# Designing a minibinder against the rhodanese domain of RDL2

A proline in a surface loop marked the binding site on the rhodanese domain of RDL2, a mitochondrial thiosulfate sulfurtransferase from Saccharomyces cerevisiae. All structures and binding effects described here were predictions, and experiments might show otherwise.

Target sequence: PNDKKLLVDVREPKEVKDYKMPTTINIPVNSAPGALGLPEKEFHKVFQFAKPPHDKELIFLCAKGVRAKTAEELARSYGYENTGIYPGSITEWLAKGGADVK

Starting 73-residue binder: SEEVFRILLRLARENMEGLGFSDRTIREAIRRMLKGAPDLVERFRRPDSADPDTRQLVLNMLIFMARVVALNQ

Target residues are identified as such, and all others belong to the binder. Initially, L57, N60, M61 and F64 on helix 4 surrounded that proline, target P33, while F64, M65 and V68 covered target L38. R32 and R43 formed salt bridges with target E42 and E73, respectively. Each step edited the baseline, the best design so far, and its edits were discarded unless described as kept.

## Helix 4 and the margins of the site

P52D and its neighbours in the first loop after helix 3 lay away from the interface. In step 1, P52->D/A70->I was predicted to be about equivalent to the baseline. Neither that loop position nor position 70 on helix 4 held a steady contact before or after.

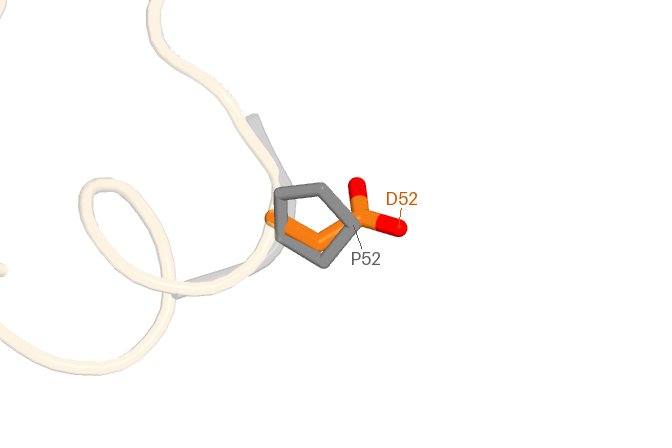
P52->D, with no target residue near enough to draw; close-ups show old side chains in gray, new ones in orange and target residues in blue. In every panel, a dashed line is a polar contact in that particular model; only those that persist from model to model count as bonds in the text.

For the L40->T/L57->S/V68->K variant of step 2, modelled binding was far worse. L40 on helix 3 had grazed target L74, L57 had rested against target P33 and T70, and V68 had covered target L38. No reliable pose emerged, possibly because polar or charged side chains suited these largely nonpolar surfaces poorly.

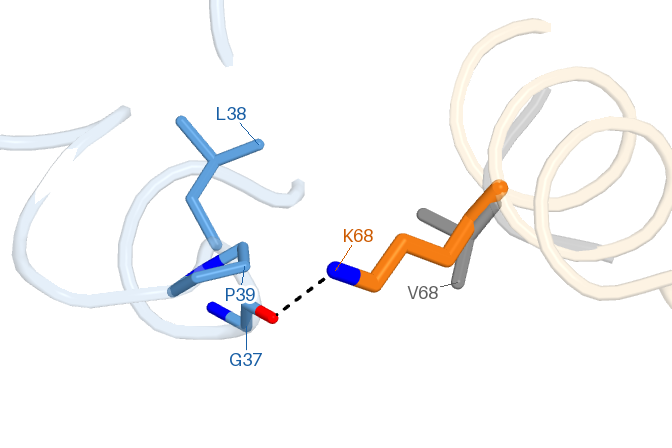
V68->K near target G37, L38 and P39, with the old binder overlaid on the new pose.

In step 3, G36->Q/D39->K/P52->D was predicted to roughly preserve affinity. In the loop before helix 3, Q36 only brushed target G37 and Y78, and positions 39 and 52 stayed unengaged. Helix 4 traded some contacts for others, and R43 lost its salt bridge.

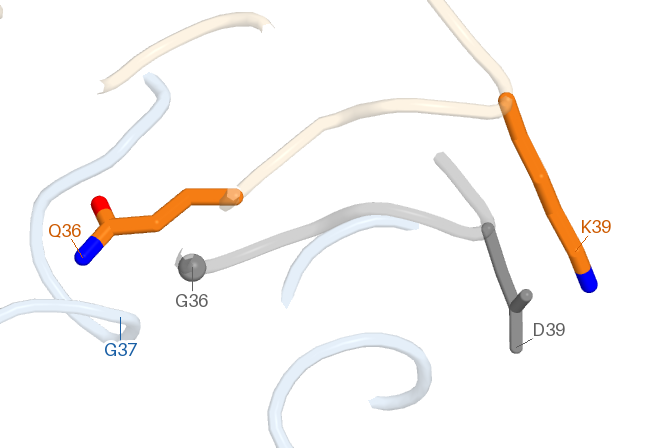
G36->Q/D39->K with target G37.

The outcome of step 4, G36->L/L57->V/V68->M, was a predicted loss of binding. L36 gained packing against target G34, G37 and Y78, but the shorter V57 scarcely reached target P33 and T70, and M68 shifted from target L38 to E42 and V46. Looser helix 4 packing may have outweighed the gain.

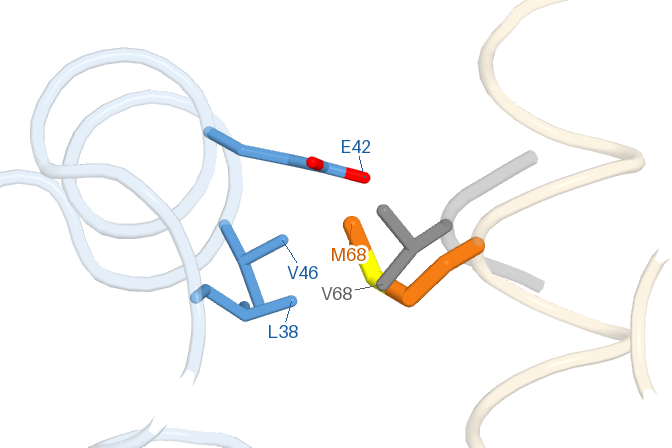
V68->M with target L38, E42 and V46.

After R32->N/L40->F in step 5, the binder showed a loss in computed affinity. F40 settled against target L74, but the short, neutral N32 on helix 2 gave up the salt bridge to target E42, and helix 4 shed some packing. Either loss could have contributed.

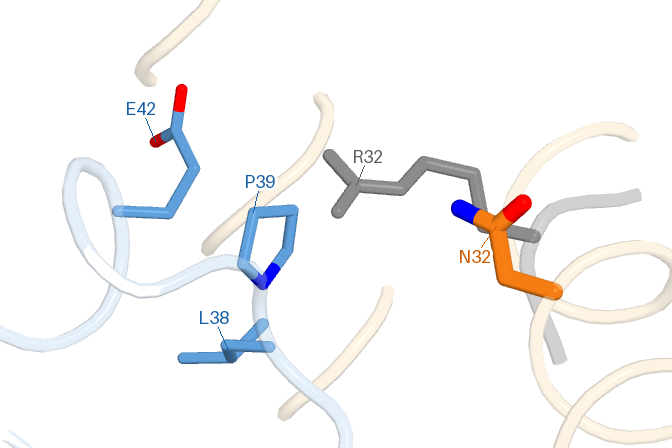
R32->N with target L38, P39 and E42.

## The loop before helix 3 and the central patch

In step 6, G36->Q/P52->D/M65->F slightly improved predicted binding and became the baseline. Q36 hydrogen-bonded to the backbone of target G37, D52 stayed free, and F65 on helix 4 touched target L38 less than methionine had. The new bond may have helped, although no edit was isolated.

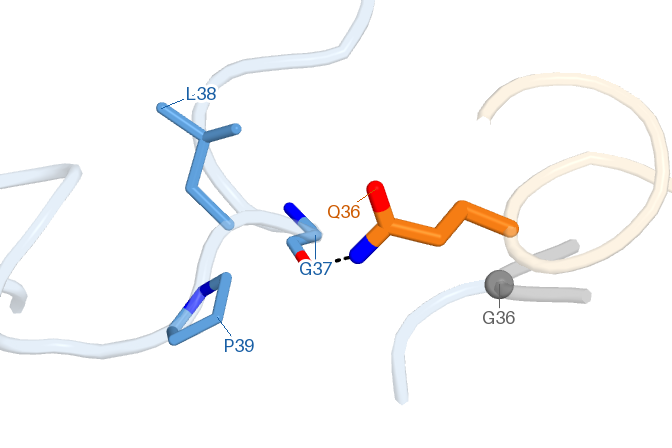
G36->Q with target G37, L38 and P39.

Against this baseline, L57->N/N60->Q/F64->V in step 7 was predicted to be far weaker. N60 had bonded to the backbone of target N30, L57 had met target P33 and T70, and F64 had lain across target A32 through A35 and L38. The variant could not be placed reliably. Losing the broad aromatic ring was one plausible cause.

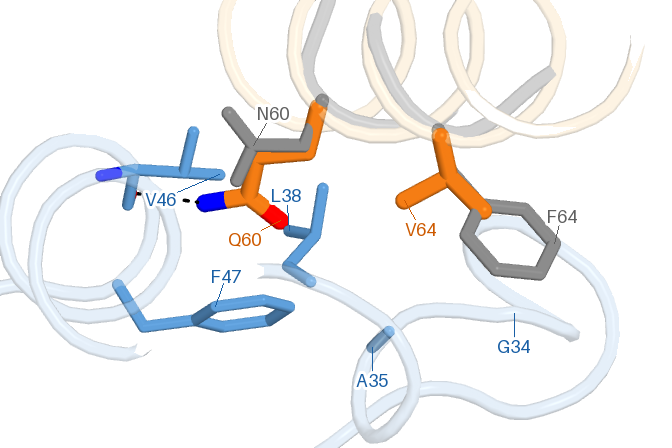
F64->V/N60->Q near target G34, A35, L38, V46 and F47, with the old binder overlaid on the new pose.

For the L34->V/A37->P variant of step 8, modelled binding was better, and both edits were kept. V34 on helix 2 remained outside the interface, while P37 pressed against target Y78, which alanine had only grazed. Q36 now hydrogen-bonded to target Y78 and D39 to target S77. Proline packs well against aromatic rings and restricts the backbone, so it may have positioned its loop neighbours.

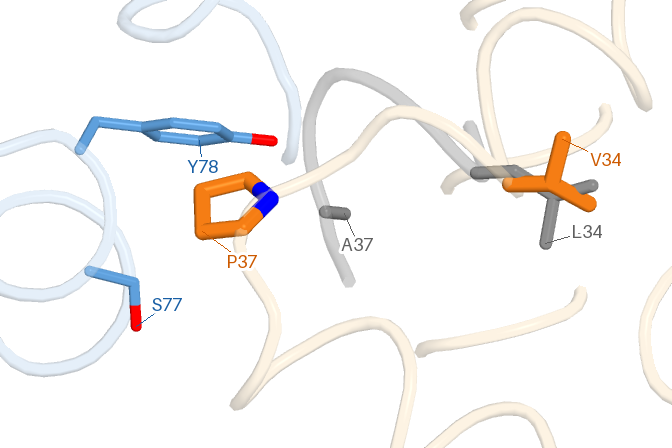
A37->P/L34->V near target S77 and Y78, with the old binder overlaid on the new pose.

## Outer positions and the edge facing target Y78

In step 9, E28->R/D48->E/R55->K was predicted to leave affinity about unchanged. These positions, on helix 2, a loop and helix 4, had no lasting target contact in either form.

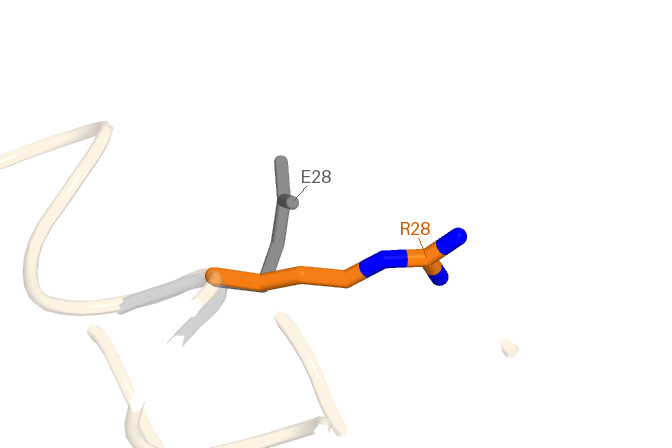
E28->R, with no target residue near enough to draw.

The outcome of step 10, P37->N/M61->F/N72->D, was no real change in predicted binding. N37 hydrogen-bonded to target Y78, and F61 reached beyond target P33 to G34 and L74, but Q36 and D39 lost their hydrogen bonds. At the end of helix 4, D72 exchanged a hydrogen bond to target E42 for a like-charge approach, while pairing with target K45. Gains and losses may have cancelled.

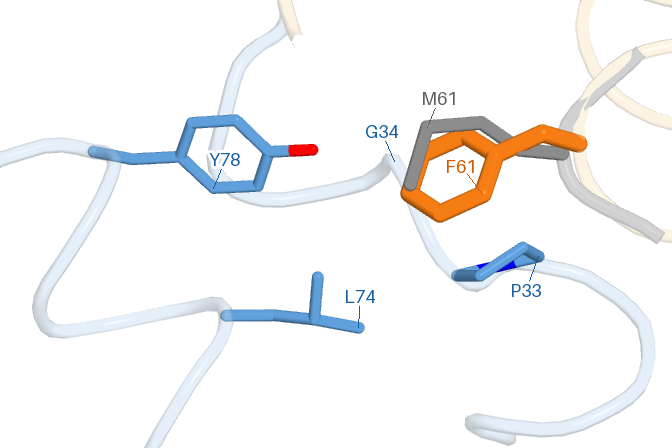
M61->F with target P33, G34, L74 and Y78.

After Q36->E/D39->K in step 11, the binder showed a large loss in computed affinity. The hydrogen bonds to target Y78 and S77 disappeared, along with packing by P37 and L40. D39->K had been tolerated in step 3, before that position engaged the target, so its cost may have depended on the newer contacts, or E36 may have been responsible.

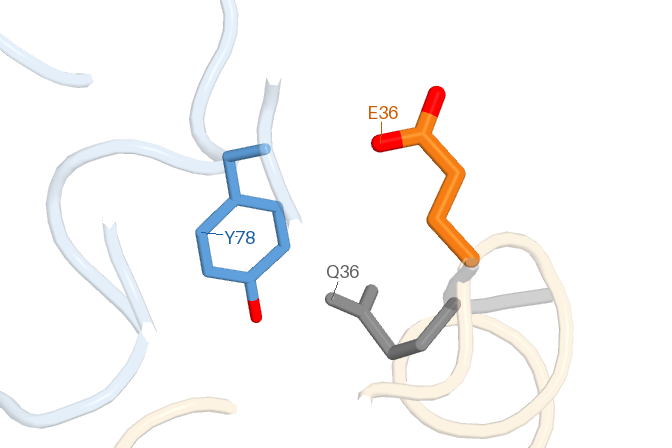
Q36->E with target Y78.

In step 12, E2->S/E28->R/R55->K improved predicted binding and became the baseline. None of these residues, including S2 on helix 1, steadily touched the target, so the contacts did not explain the gain. Step 9 had shared two edits but also included D48->E, which prevented crediting E2->S alone.

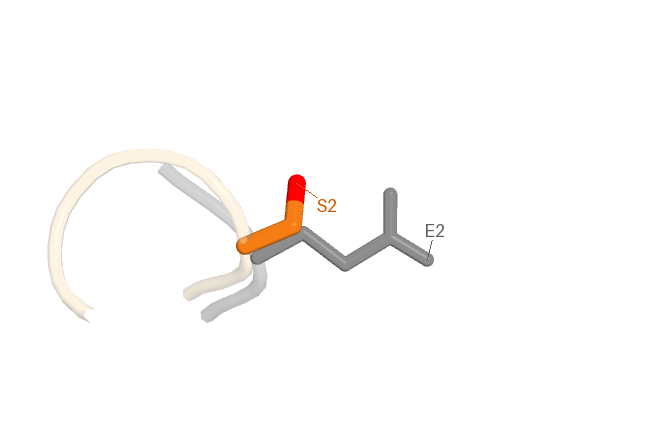
E2->S, with no target residue near enough to draw.

Against the new baseline, L11->F/Q36->S/P37->A in step 13 was predicted to be about equivalent. F11 on helix 1 stayed clear of the interface, and S36 retained the hydrogen bond to target Y78. A37 lost its packing there, D39 released target S77, and L40 withdrew from target L74 and S77. The retained bond may have mattered more than these contacts.

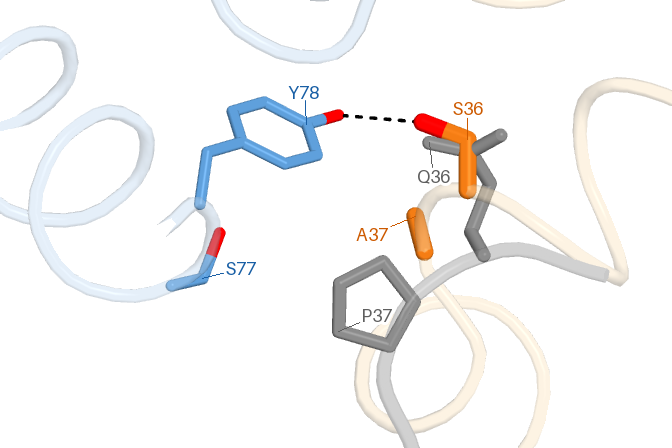
Q36->S/P37->A with target S77 and Y78.

## Polar contacts around the rim

For the R32->Y/Q36->E/N72->D variant of step 14, modelled binding was far worse. Y32 lay against target L38 and P39 but replaced the salt bridge to target E42 with a hydrogen bond, while D72 brought negative charge near that same glutamate. E36 again failed to bond to target Y78, and neighbouring contacts loosened. Both charge repulsion and the disturbed loop could have contributed.

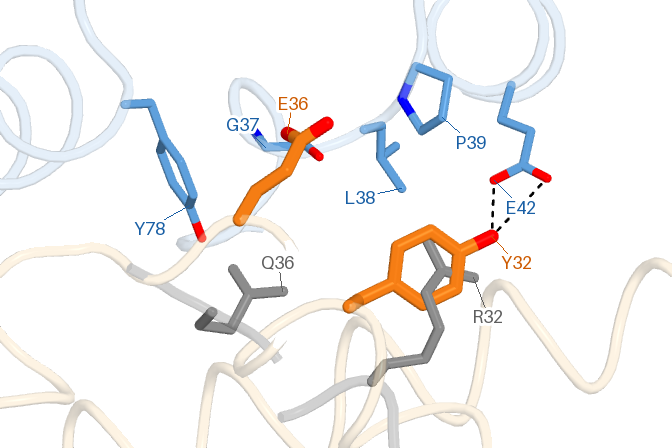
R32->Y/Q36->E with target G37, L38, P39, E42 and Y78.

In step 15, D39->H/N60->L was predicted to reduce affinity slightly. H39 only skimmed target S77. L60 still rested against target N30, but its hydrocarbon side chain could not bond to the backbone. The lost hydrogen bonds plausibly accounted for the small decline.

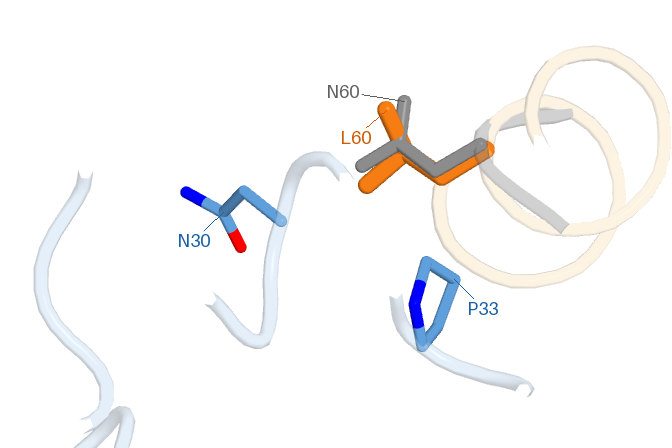
N60->L with target N30 and P33.

## Packing around target P33 and Y78

The outcome of step 16, P37->W/L57->S/L71->G, was a large predicted loss of binding. W37 contacted target L74 and Y78, but the hydrogen bonds of Q36 and D39 vanished. On helix 4, S57 no longer reached target P33, and G71 had only a backbone hydrogen bond to target K45, where leucine had covered target K45 and V46. The bulky ring apparently could not compensate.

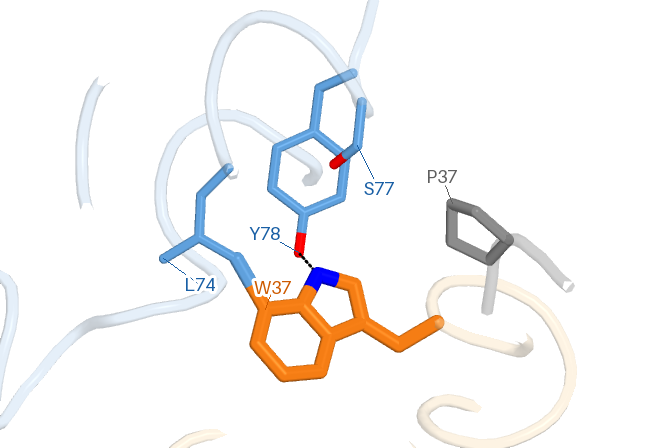
P37->W near target L74, S77 and Y78, with the old binder overlaid on the new pose.

After D39->L/L57->Y/L71->V in step 17, the binder showed a loss in computed affinity. L39 could not bond to target S77, Y57 left target P33 for T70 and L74, and the shorter V71 lost target V46. Every variant replacing L57 had fared worse, suggesting a close fit for leucine, though other edits always accompanied it.

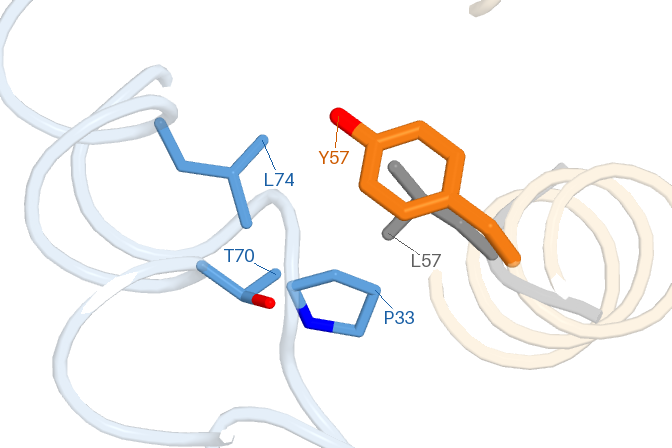
L57->Y with target P33, T70 and L74.

In step 18, P37->Y/F64->M greatly weakened predicted binding. The edits removed the proline facing target Y78 and the ring spanning the loop around target P33, and no dependable pose remained. As in step 7, a nonaromatic residue may have been inadequate at position 64, although its effect was not isolated.

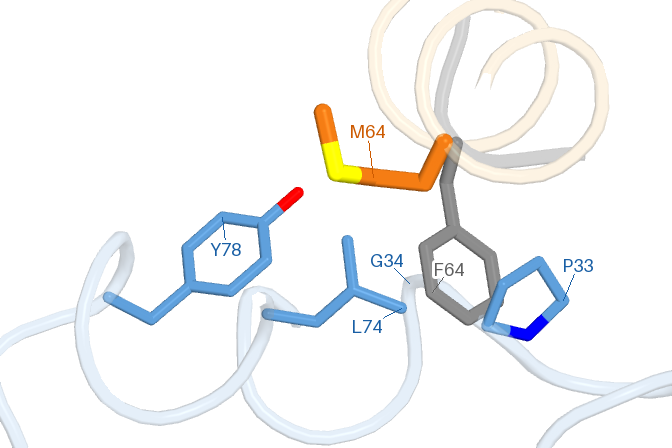
F64->M near target P33, G34, L74 and Y78, with the old binder overlaid on the new pose.

## The whole interface

The best design came from step 12 and was predicted to bind far better than the start. It carried E2->S/E28->R/L34->V/G36->Q/A37->P/P52->D/R55->K/M65->F.

Final sequence: SSEVFRILLRLARENMEGLGFSDRTIRRAIRRMVKQPPDLVERFRRPDSADDDTKQLVLNMLIFFARVVALNQ

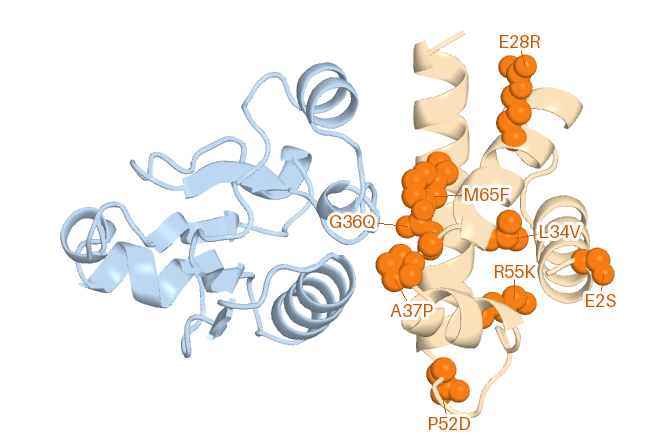
The final complex, with the target pale blue, the binder pale orange and side chains that differ from the start as orange spheres.

The predictions favored a nonpolar face on helix 4: aromatic F64 across the target loop, L57 and M61 against target P33, compact V68 against target L38, and L71 over target K45 and V46. Around it, they favored positive R32 opposite target E42, and amides at N60 and N72 for hydrogen bonds to target N30, E42 and K45.

At the other edge, they favored a neutral hydrogen-bonding residue, glutamine or serine, at position 36 facing target Y78. P37, D39 and L40 added contacts around target L74, S77 and Y78, although these were sometimes lost without cost. Variants fared poorly when they carried glutamate at position 36, removed the charge at 32, or replaced L57, F64, V68 or L71. Because edits came in groups, these individual preferences remained inferences.